Single edits to a minibinder against a DUF2493 domain-containing protein

The target was a DUF2493 domain-containing protein from Bacillota.

Target sequence: MRIAIVGSRDVKGFTLERMLPHIPPEATELVSGGAHGIDQMAEQAAQVLGLPIRIFRPDYKTNGRLAPLVRNRQIVEYADQIYAFWDNQSRGTAYTLKLCIEQDKPFRIIPLK

Starting binder sequence: EEPSEEAYNAAFEEPGINIELIMSILKEAIEVVAAETGQSVNESLTFGHKENKRLLKMIREAEAAAAQ

Predicted starting complex, target first:
């Protein structure tokens, strides 16, 4: 199962130790957007769990100013489920969740506090 | 080279996304799901087919109202 880890660029004191129990044993691959914050913590989680990770970075050369939108759609389409570690403020995470709703993609929200 | 945080965030304010409306709907959904399941907001909140269907309806209705 491909699990995308998305979330806020400001982790607000959230830790890797709090992230790890949320990752299901069915996960065979993690997916990340390559940003700082939750995305970077997901890379650390993959290392600790011994899981491969797929990173989708914005391609500004190809997509210009809309690159973050295209990247977030790539994540939602590639993953089987989305785990959003969200501070109620990240617009990028909110957009990813809108895509999940539109595509009927299962997701979870883990509040950062 | 990464753009400024302002330029990065501006992508999500592209016309037609209505990002503030979506954030408002999501914040409310978190509280509703937490109440319905008895889970605190500090635990994972699961959104499956039923929840997505309800949320999509809310988003489409709100977008239609905002579109004039």
């Amino acid at each position: 199962m491909r699990i995308a880890i998305v979330g806020s660029r400001d982790v607000k004191g959230f830790t890797l130790e709090r992230m790890l129990p949320h990752i299901p044993p069915e996960a065979t691959e993690l997916v990340s957007g390559g940003a700082h914050g939750i995305d970077q913590m997901a890379e650390q989680a993959a290392q600790v769990l011994g899981l491969p990770i797929r990173i989708f970075r914005p391609d500004y050369k190809t997509n210009g100013r809309l690159a973050p939108l295209v990247r977030n759609r790539q994540i939602v389409e590639y993953a089987d489920q989305i785990y959003a570690f969200w501070d109620n403020q990240s617009r990028g995470t909110a957009y990813t969740l809108k895509l999940c709703i539109e595509q009927d993609k299962p997701f979870r929200i883990i509040p950062l506090k | 080279e990464e753009p400024s945080e302002e330029a990065y965030n501006a992508a999500f304010e592209e016309p037609g996304i209505n990002i503030e409306l979506i954030m408002s709907i999501l914040k409310e959904a978190i509280e509703v799901v937490a109440a319905e399941t008895g889970q605190s907001v500090n635990e994972s909140l699961t959104f499956g087919h039923k929840e997505n269907k309800r949320l999509l309806k809310m988003i489409r209705e709100a977008e239609a109202a905002a579109a004039q």

Every structure and every effect on binding described here came from a computational model's prediction and assessment of the interface, and none was measured.

Trial 1 made the edit Met23→Ser in the binder's second helix and scored below the starting design, which remained the baseline. Methionine had rested against target Trp86, Gln89, Arg91 and Ala94, whereas serine only grazed Trp86 and Ala94. A short polar side chain probably could not cover the surface that the long, flexible methionine had buried.

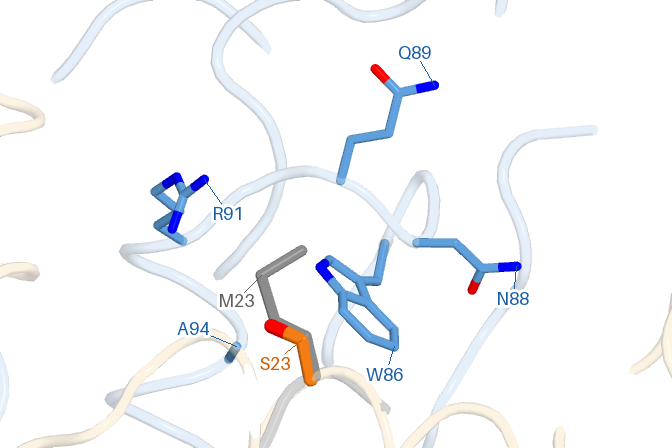
Binder Met23→Ser, with the old side chain in gray, the new one in orange, and target Trp86, Asn88, Gln89, Arg91 and Ala94 in blue. Dashes in these pictures mark polar contacts in a single prediction; the text counts only contacts that most of the models share.

In trial 2, Ala10→Val in the first helix left predicted affinity about the same and was not kept. Alanine had no consistent partner, while valine reached target Arg65. Binder Ala11 and Phe12 meanwhile lost contact with target Pro68, which may have offset any gain.

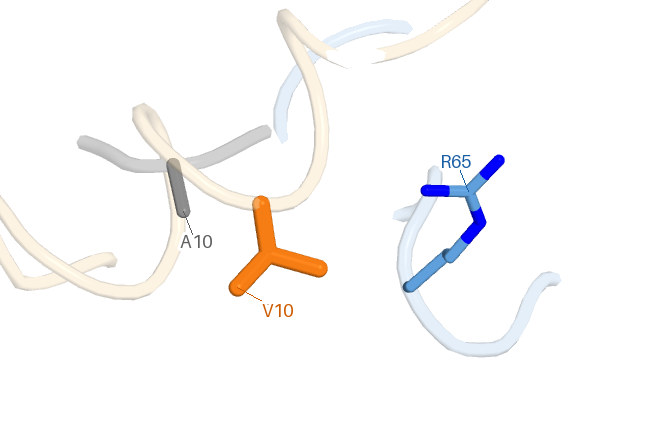
Binder Ala10→Val beside target Arg65.

Trial 3, Ile19→Tyr in the second helix, was expected to reduce affinity and was dropped. Isoleucine had fitted against target Arg91, Ala94 and Tyr95. Tyrosine kept Arg91 and Tyr95 but lost Ala94, and binder Ala11 and Ile17 came away from target Leu69. The large, flat ring may have fitted this space less well than a compact branched chain.

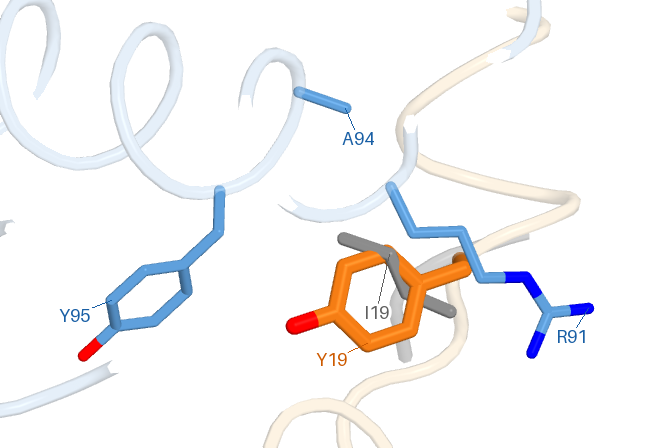
Binder Ile19→Tyr with target Arg91, Ala94 and Tyr95.

Trial 4 placed Asn42→Asp in the loop before the binder's strand and scored about level with the baseline, which stayed as it was. Asparagine had only brushed target Lys113, and aspartate made similarly faint contact with target Pro111. The added negative charge found no steady salt bridge at this edge of the interface.

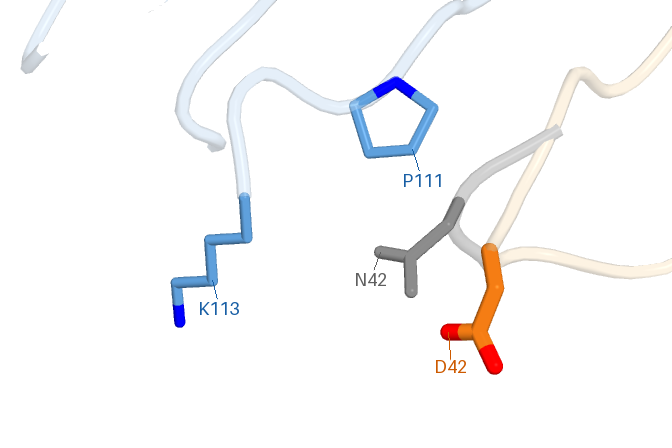
Binder Asn42→Asp near target Pro111 and Lys113.

Trial 5, Ile59→Leu in the third helix, was expected to enhance affinity and became the baseline. Isoleucine had leaned on target Ile101, while leucine lay against target Lys98. Leucine branches farther from the backbone and generally suits a helix better, and its shape may have matched the hydrocarbon stem of the lysine. Elsewhere, binder Ile22 gained contact with target Ala94 as binder Ile19 lost it, and other contacts also lapsed, so the source of the gain was uncertain.

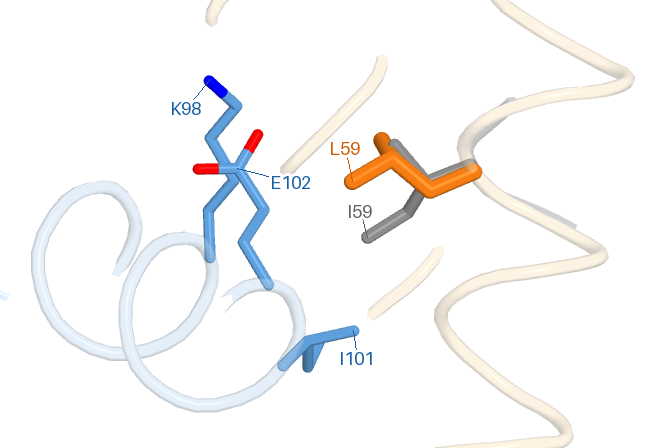
Binder Ile59→Leu with target Lys98, Ile101 and Glu102.

In trial 6, Pro3→Asp in the N-terminal loop made little difference to expected affinity and was not retained. Proline had touched target Tyr60. Aspartate instead met target Ala35, formed a salt bridge with target Arg71 and made a backbone hydrogen bond to target Arg9. These additions brought no net benefit, perhaps because polar contacts on a flexible end barely repay the cost of ordering it and shedding water. The salt bridge from binder Glu20 to target Arg91 was also lost.

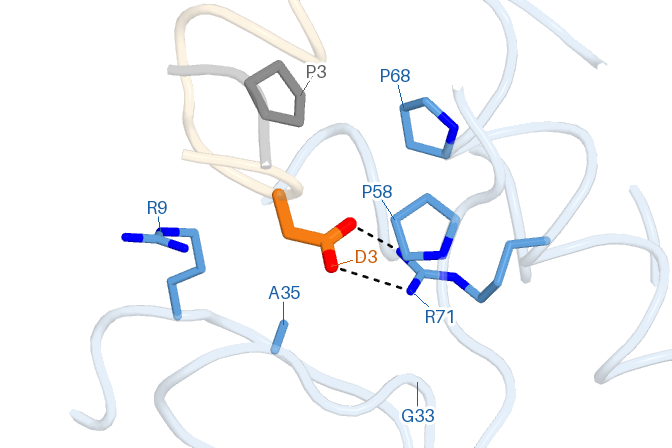
Binder Pro3→Asp, with the old binder overlaid on the new pose, among target residues including Arg9, Ala35 and Arg71.

With Phe12→Ala in the first helix, trial 7 was expected to give a weaker binder, so phenylalanine stayed. Its ring had nestled among target Pro68, Leu69, Arg91, Gly92 and Tyr95, while alanine kept only a glancing contact with Leu69. Removing the ring probably left this largely nonpolar patch unfilled.

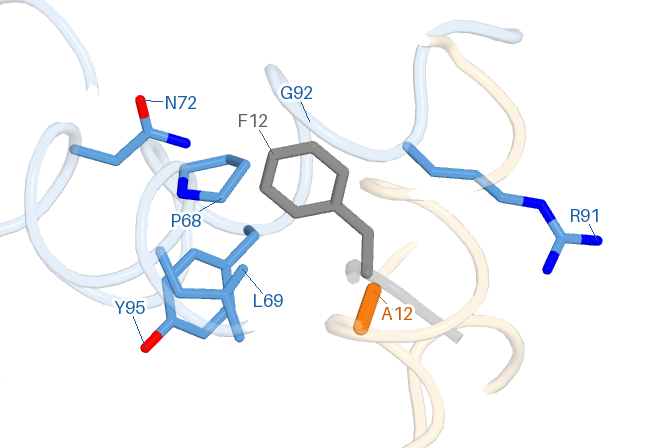
Binder Phe12→Ala among target Pro68, Leu69, Asn72, Arg91, Gly92 and Tyr95.

Trial 8 introduced Glu14→Ser in the loop after the first helix; it scored below the baseline and was set aside. Glutamate had formed a salt bridge with target Arg65 and lain against target Leu66. Serine, short and uncharged, held neither, which plausibly explained the decline. Contacts along the first helix also shifted: binder Tyr8 lost target Pro68 and Arg71, and binder Phe12 lost target Leu69.

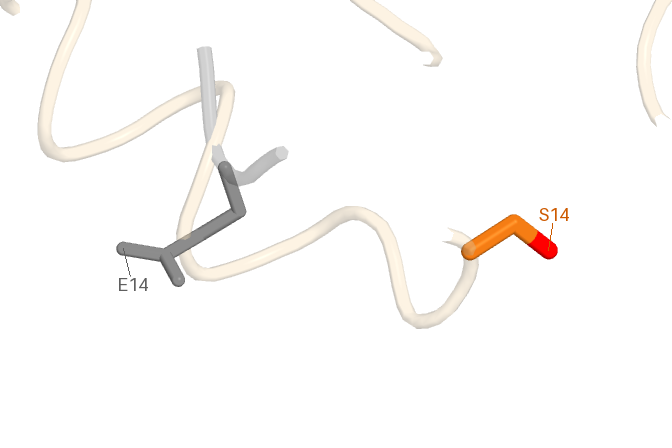
Binder Glu14→Ser, with the old binder overlaid on the new pose and no target residue near enough to draw.

Predicted affinity was essentially unchanged by Ile22→Trp, the second-helix edit of trial 9, and the baseline stood. Both side chains contacted target Ala94 and Lys98, so the larger ring was accommodated without finding another partner. Binder Tyr8 and Phe12 lost the same contacts as in trial 8, suggesting that this shift alone need not be costly.

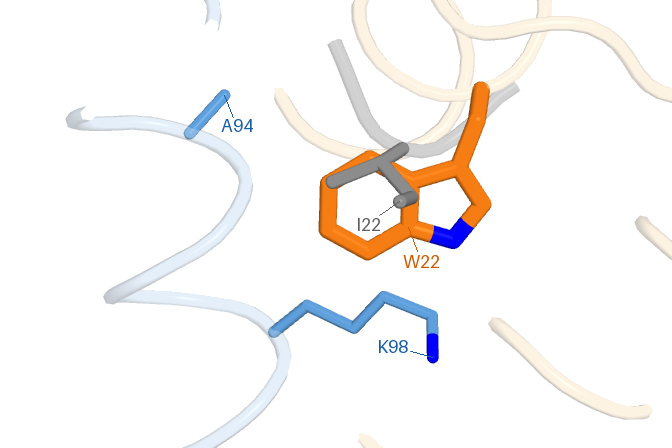
Binder Ile22→Trp beside target Ala94 and Lys98.

Trial 10, Asn9→Gln in the first helix, scored far below the baseline and was discarded. Asparagine had only skimmed target Arg9, and glutamine, longer by a methylene group, had no regular contact. Binder Tyr8 and Phe12 shifted again, but they had done so without penalty in trial 9. The contacts did not explain so large a drop.

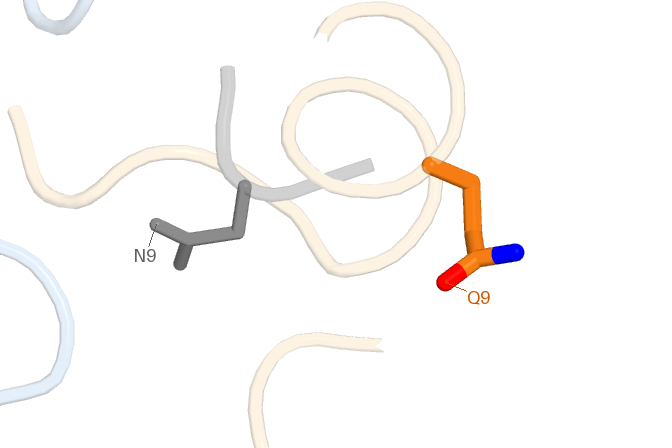
Binder Asn9→Gln, with the old binder superimposed on the new pose and no target residue within drawing range.

In trial 11, Glu13→Pro at the end of the first helix scored on a par with the baseline and was not adopted. Glutamate had lain against target Arg91 and formed a salt bridge with it, whereas proline had no stable partner. Binder Glu5 picked up a salt bridge to the same arginine, possibly compensating.

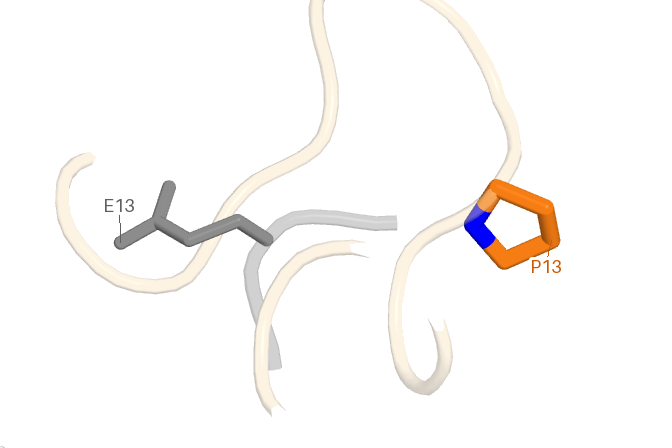
Binder Glu13→Pro, with the old binder placed on the new pose and no target residue close enough to appear.

Ala11→Val, in the first helix, was expected to reduce affinity in trial 12 and was not carried forward. Alanine had sat against target Pro68 and Leu69, and valine kept both while adding target Leu66. No lost contact accounted for the result. Valine branches next to the backbone and is less favorable in helices, so it may have strained a closely fitted spot.

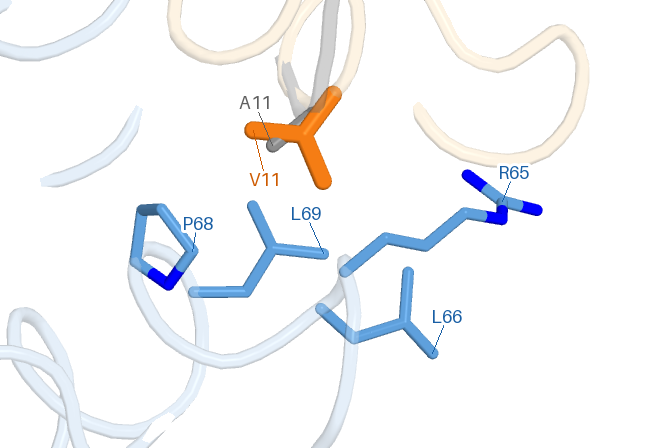
Binder Ala11→Val with target Arg65, Leu66, Pro68 and Leu69.

Trial 13 made the edit Asn52→Tyr in the third helix and was expected to yield a much weaker binder, leaving the baseline in place. Asparagine had contacted target Asp104 and Phe107 and hydrogen-bonded to the backbone of target Lys105. Tyrosine preserved these interactions and added others, including contact with target Pro106 and a hydrogen bond to the Phe107 backbone. Farther along the helix, however, binder Leu56 and Arg60 no longer packed against target Glu102. The bulky ring may have disturbed how the helix was seated.

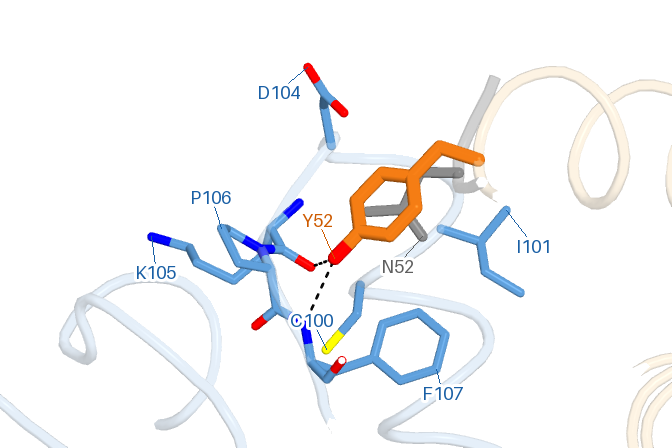
Binder Asn52→Tyr with target residues including Asp104, Lys105, Pro106 and Phe107.

Trial 14, Asn52→Gln at the same position, scored far below the baseline and was also dropped. Glutamine reproduced asparagine's contacts with target Asp104, Phe107 and the Lys105 backbone, yet binder Leu56 and Arg60 again lost their close fit against target Glu102. Since the amide was preserved, the extra length was the likely problem.

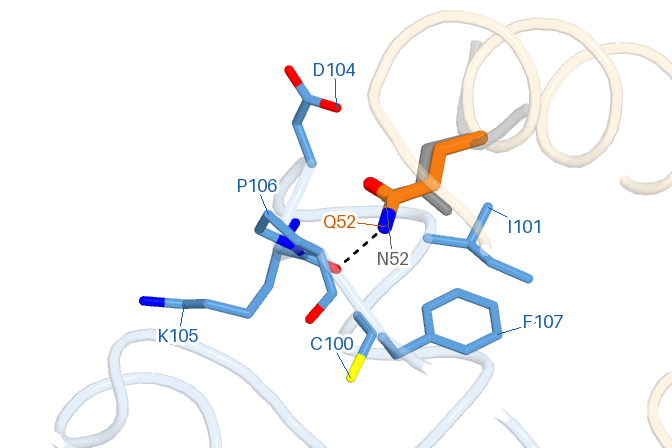
Binder Asn52→Gln near target residues including Asp104, Lys105 and Phe107.

In trial 15, Tyr8→Asn in the first helix was expected to reduce affinity, and tyrosine was retained. Asparagine still touched target Arg9 and Pro68 but lacked tyrosine's hydrogen bond to target Arg71. That bond had disappeared without penalty in trials 9 and 11, so losing the broad aromatic surface may have mattered as well.

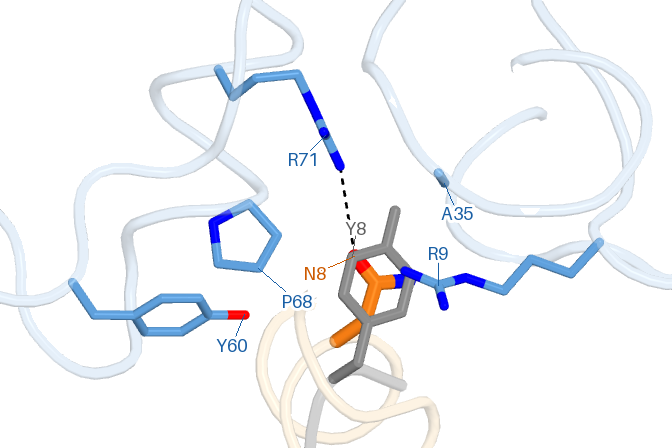
Binder Tyr8→Asn among target Arg9, Ala35, Tyr60, Pro68 and Arg71.

Trial 16 put Asn52→His in the third helix, an edit expected to reduce affinity sharply, and it was not kept. Histidine maintained asparagine's contacts and added more, including one with target Ile101 and a hydrogen bond to target Asp104. As with tyrosine and glutamine, packing of binder Leu56 and Arg60 against target Glu102 was lost. All three replacements were larger than asparagine, suggesting a size limit that extra local contacts could not overcome.

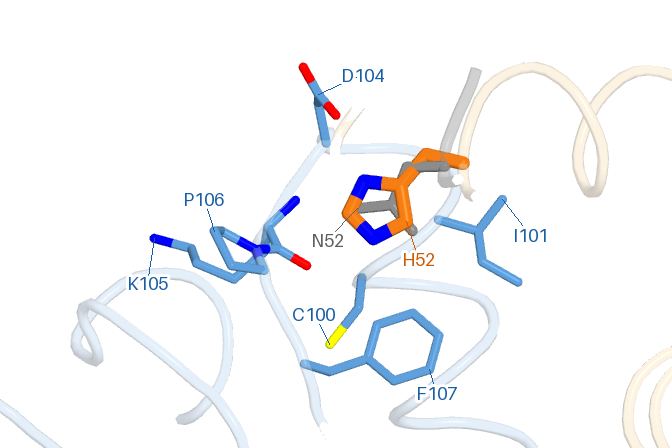
Binder Asn52→His with target residues including Ile101, Asp104, Lys105 and Phe107.

Trial 17, Ser44→Pro in the loop just before the strand, scored above the baseline and replaced it. Serine had made only faint contact with target His22 and the stretch from Arg108 to Pro111, whereas proline settled against His22 and Ile110. Its ring offered nonpolar surface and may also have steadied the backbone leading into the strand that paired with the target. Elsewhere, binder His49 gained contact with target Pro106, and binder Glu2 hydrogen-bonded to the backbone of target His36.

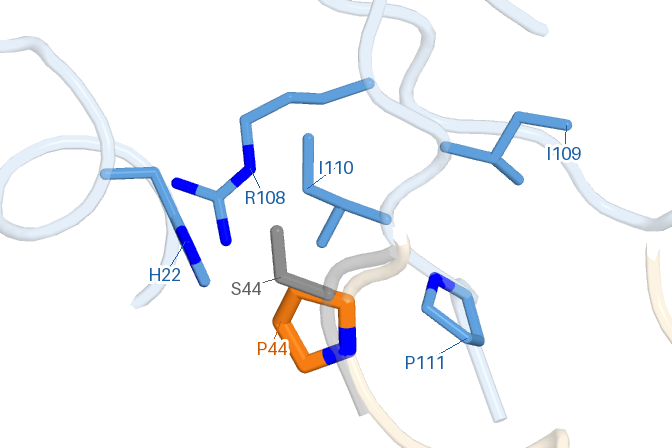
Binder Ser44→Pro with target His22, Arg108, Ile109, Ile110 and Pro111.

In trial 18, Glu20→Asp in the second helix left expected affinity about where it was, and glutamate stayed. The shorter aspartate lost the salt bridge to target Arg91 and found no other lasting contact. That charge pair apparently contributed little.

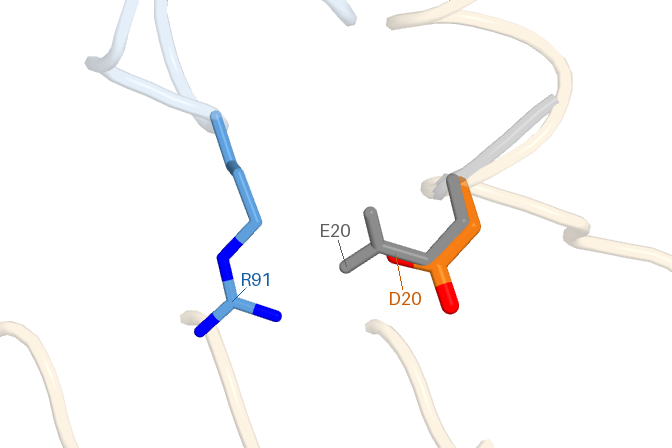
Binder Glu20→Asp near target Arg91.

Trial 19, Lys27→Leu in the second helix, scored much like the baseline and was not taken up. Lysine had contacted target Asn88, and leucine kept that contact while also reaching target Trp86. The position seemed to accept either a lysine stem or a nonpolar side chain.

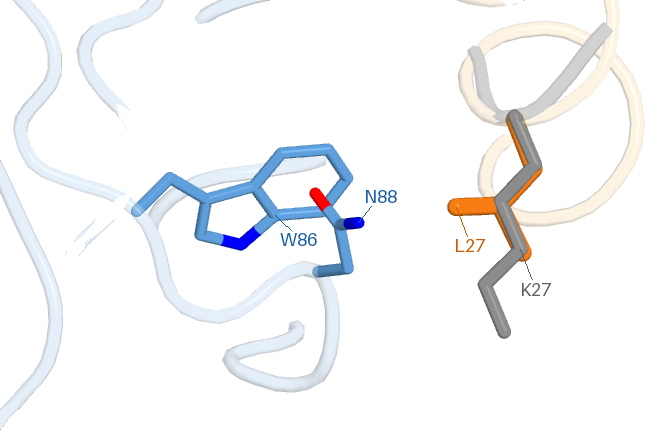
Binder Lys27→Leu beside target Trp86 and Asn88.

The best design overall was that of trial 17, carrying Ile59→Leu and Ser44→Pro. It was expected to be a stronger binder than the starting design, and its interface was predicted with confidence.

Final binder sequence: EEPSEEAYNAAFEEPGINIELIMSILKEAIEVVAAETGQSVNEPLTFGHKENKRLLKMLREAEAAAAQ

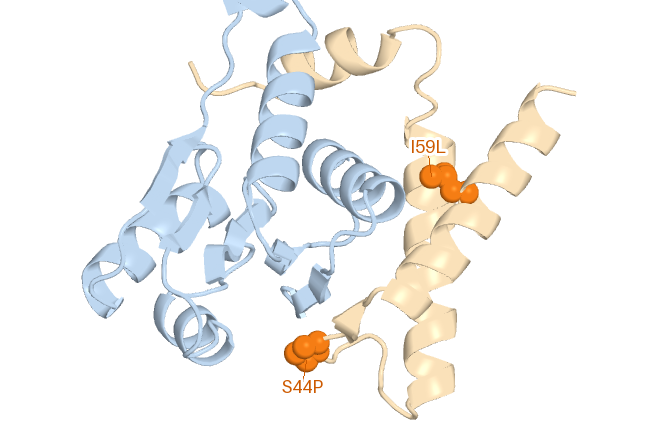
The whole final complex, with the target in pale blue, the binder in pale orange, and the changed binder side chains, Pro44 and Leu59, as orange spheres.

The predictions favored a binder with well-fitted nonpolar side chains over the target surface around Leu69, Trp86, Arg91 and Tyr95. On the binder, that meant aromatic rings at Tyr8 and Phe12, a small Ala11, a branched Ile19 and a long Met23. Among the charged positions, binder Glu14, paired with target Arg65, appeared to matter, while the salt bridge from either binder Glu13 or Glu20 to target Arg91 could be given up.

Along the target's Lys98 to Ile110 stretch, the predictions favored a rigid proline at binder position 44, a compact asparagine at 52 and leucine at 59. Binder Leu45 and Phe47 paired through their backbones with target Ile109 and Phe107, and binder Leu26 and Ile30 covered target Trp86, though none of these was edited. The changes to avoid were above all enlarging binder Asn52 or lengthening Asn9 to glutamine, followed by trimming Tyr8, Phe12, Glu14 or Met23 and adding bulk at Ala11 or Ile19. Extra contacts alone were a poor guide to predicted affinity.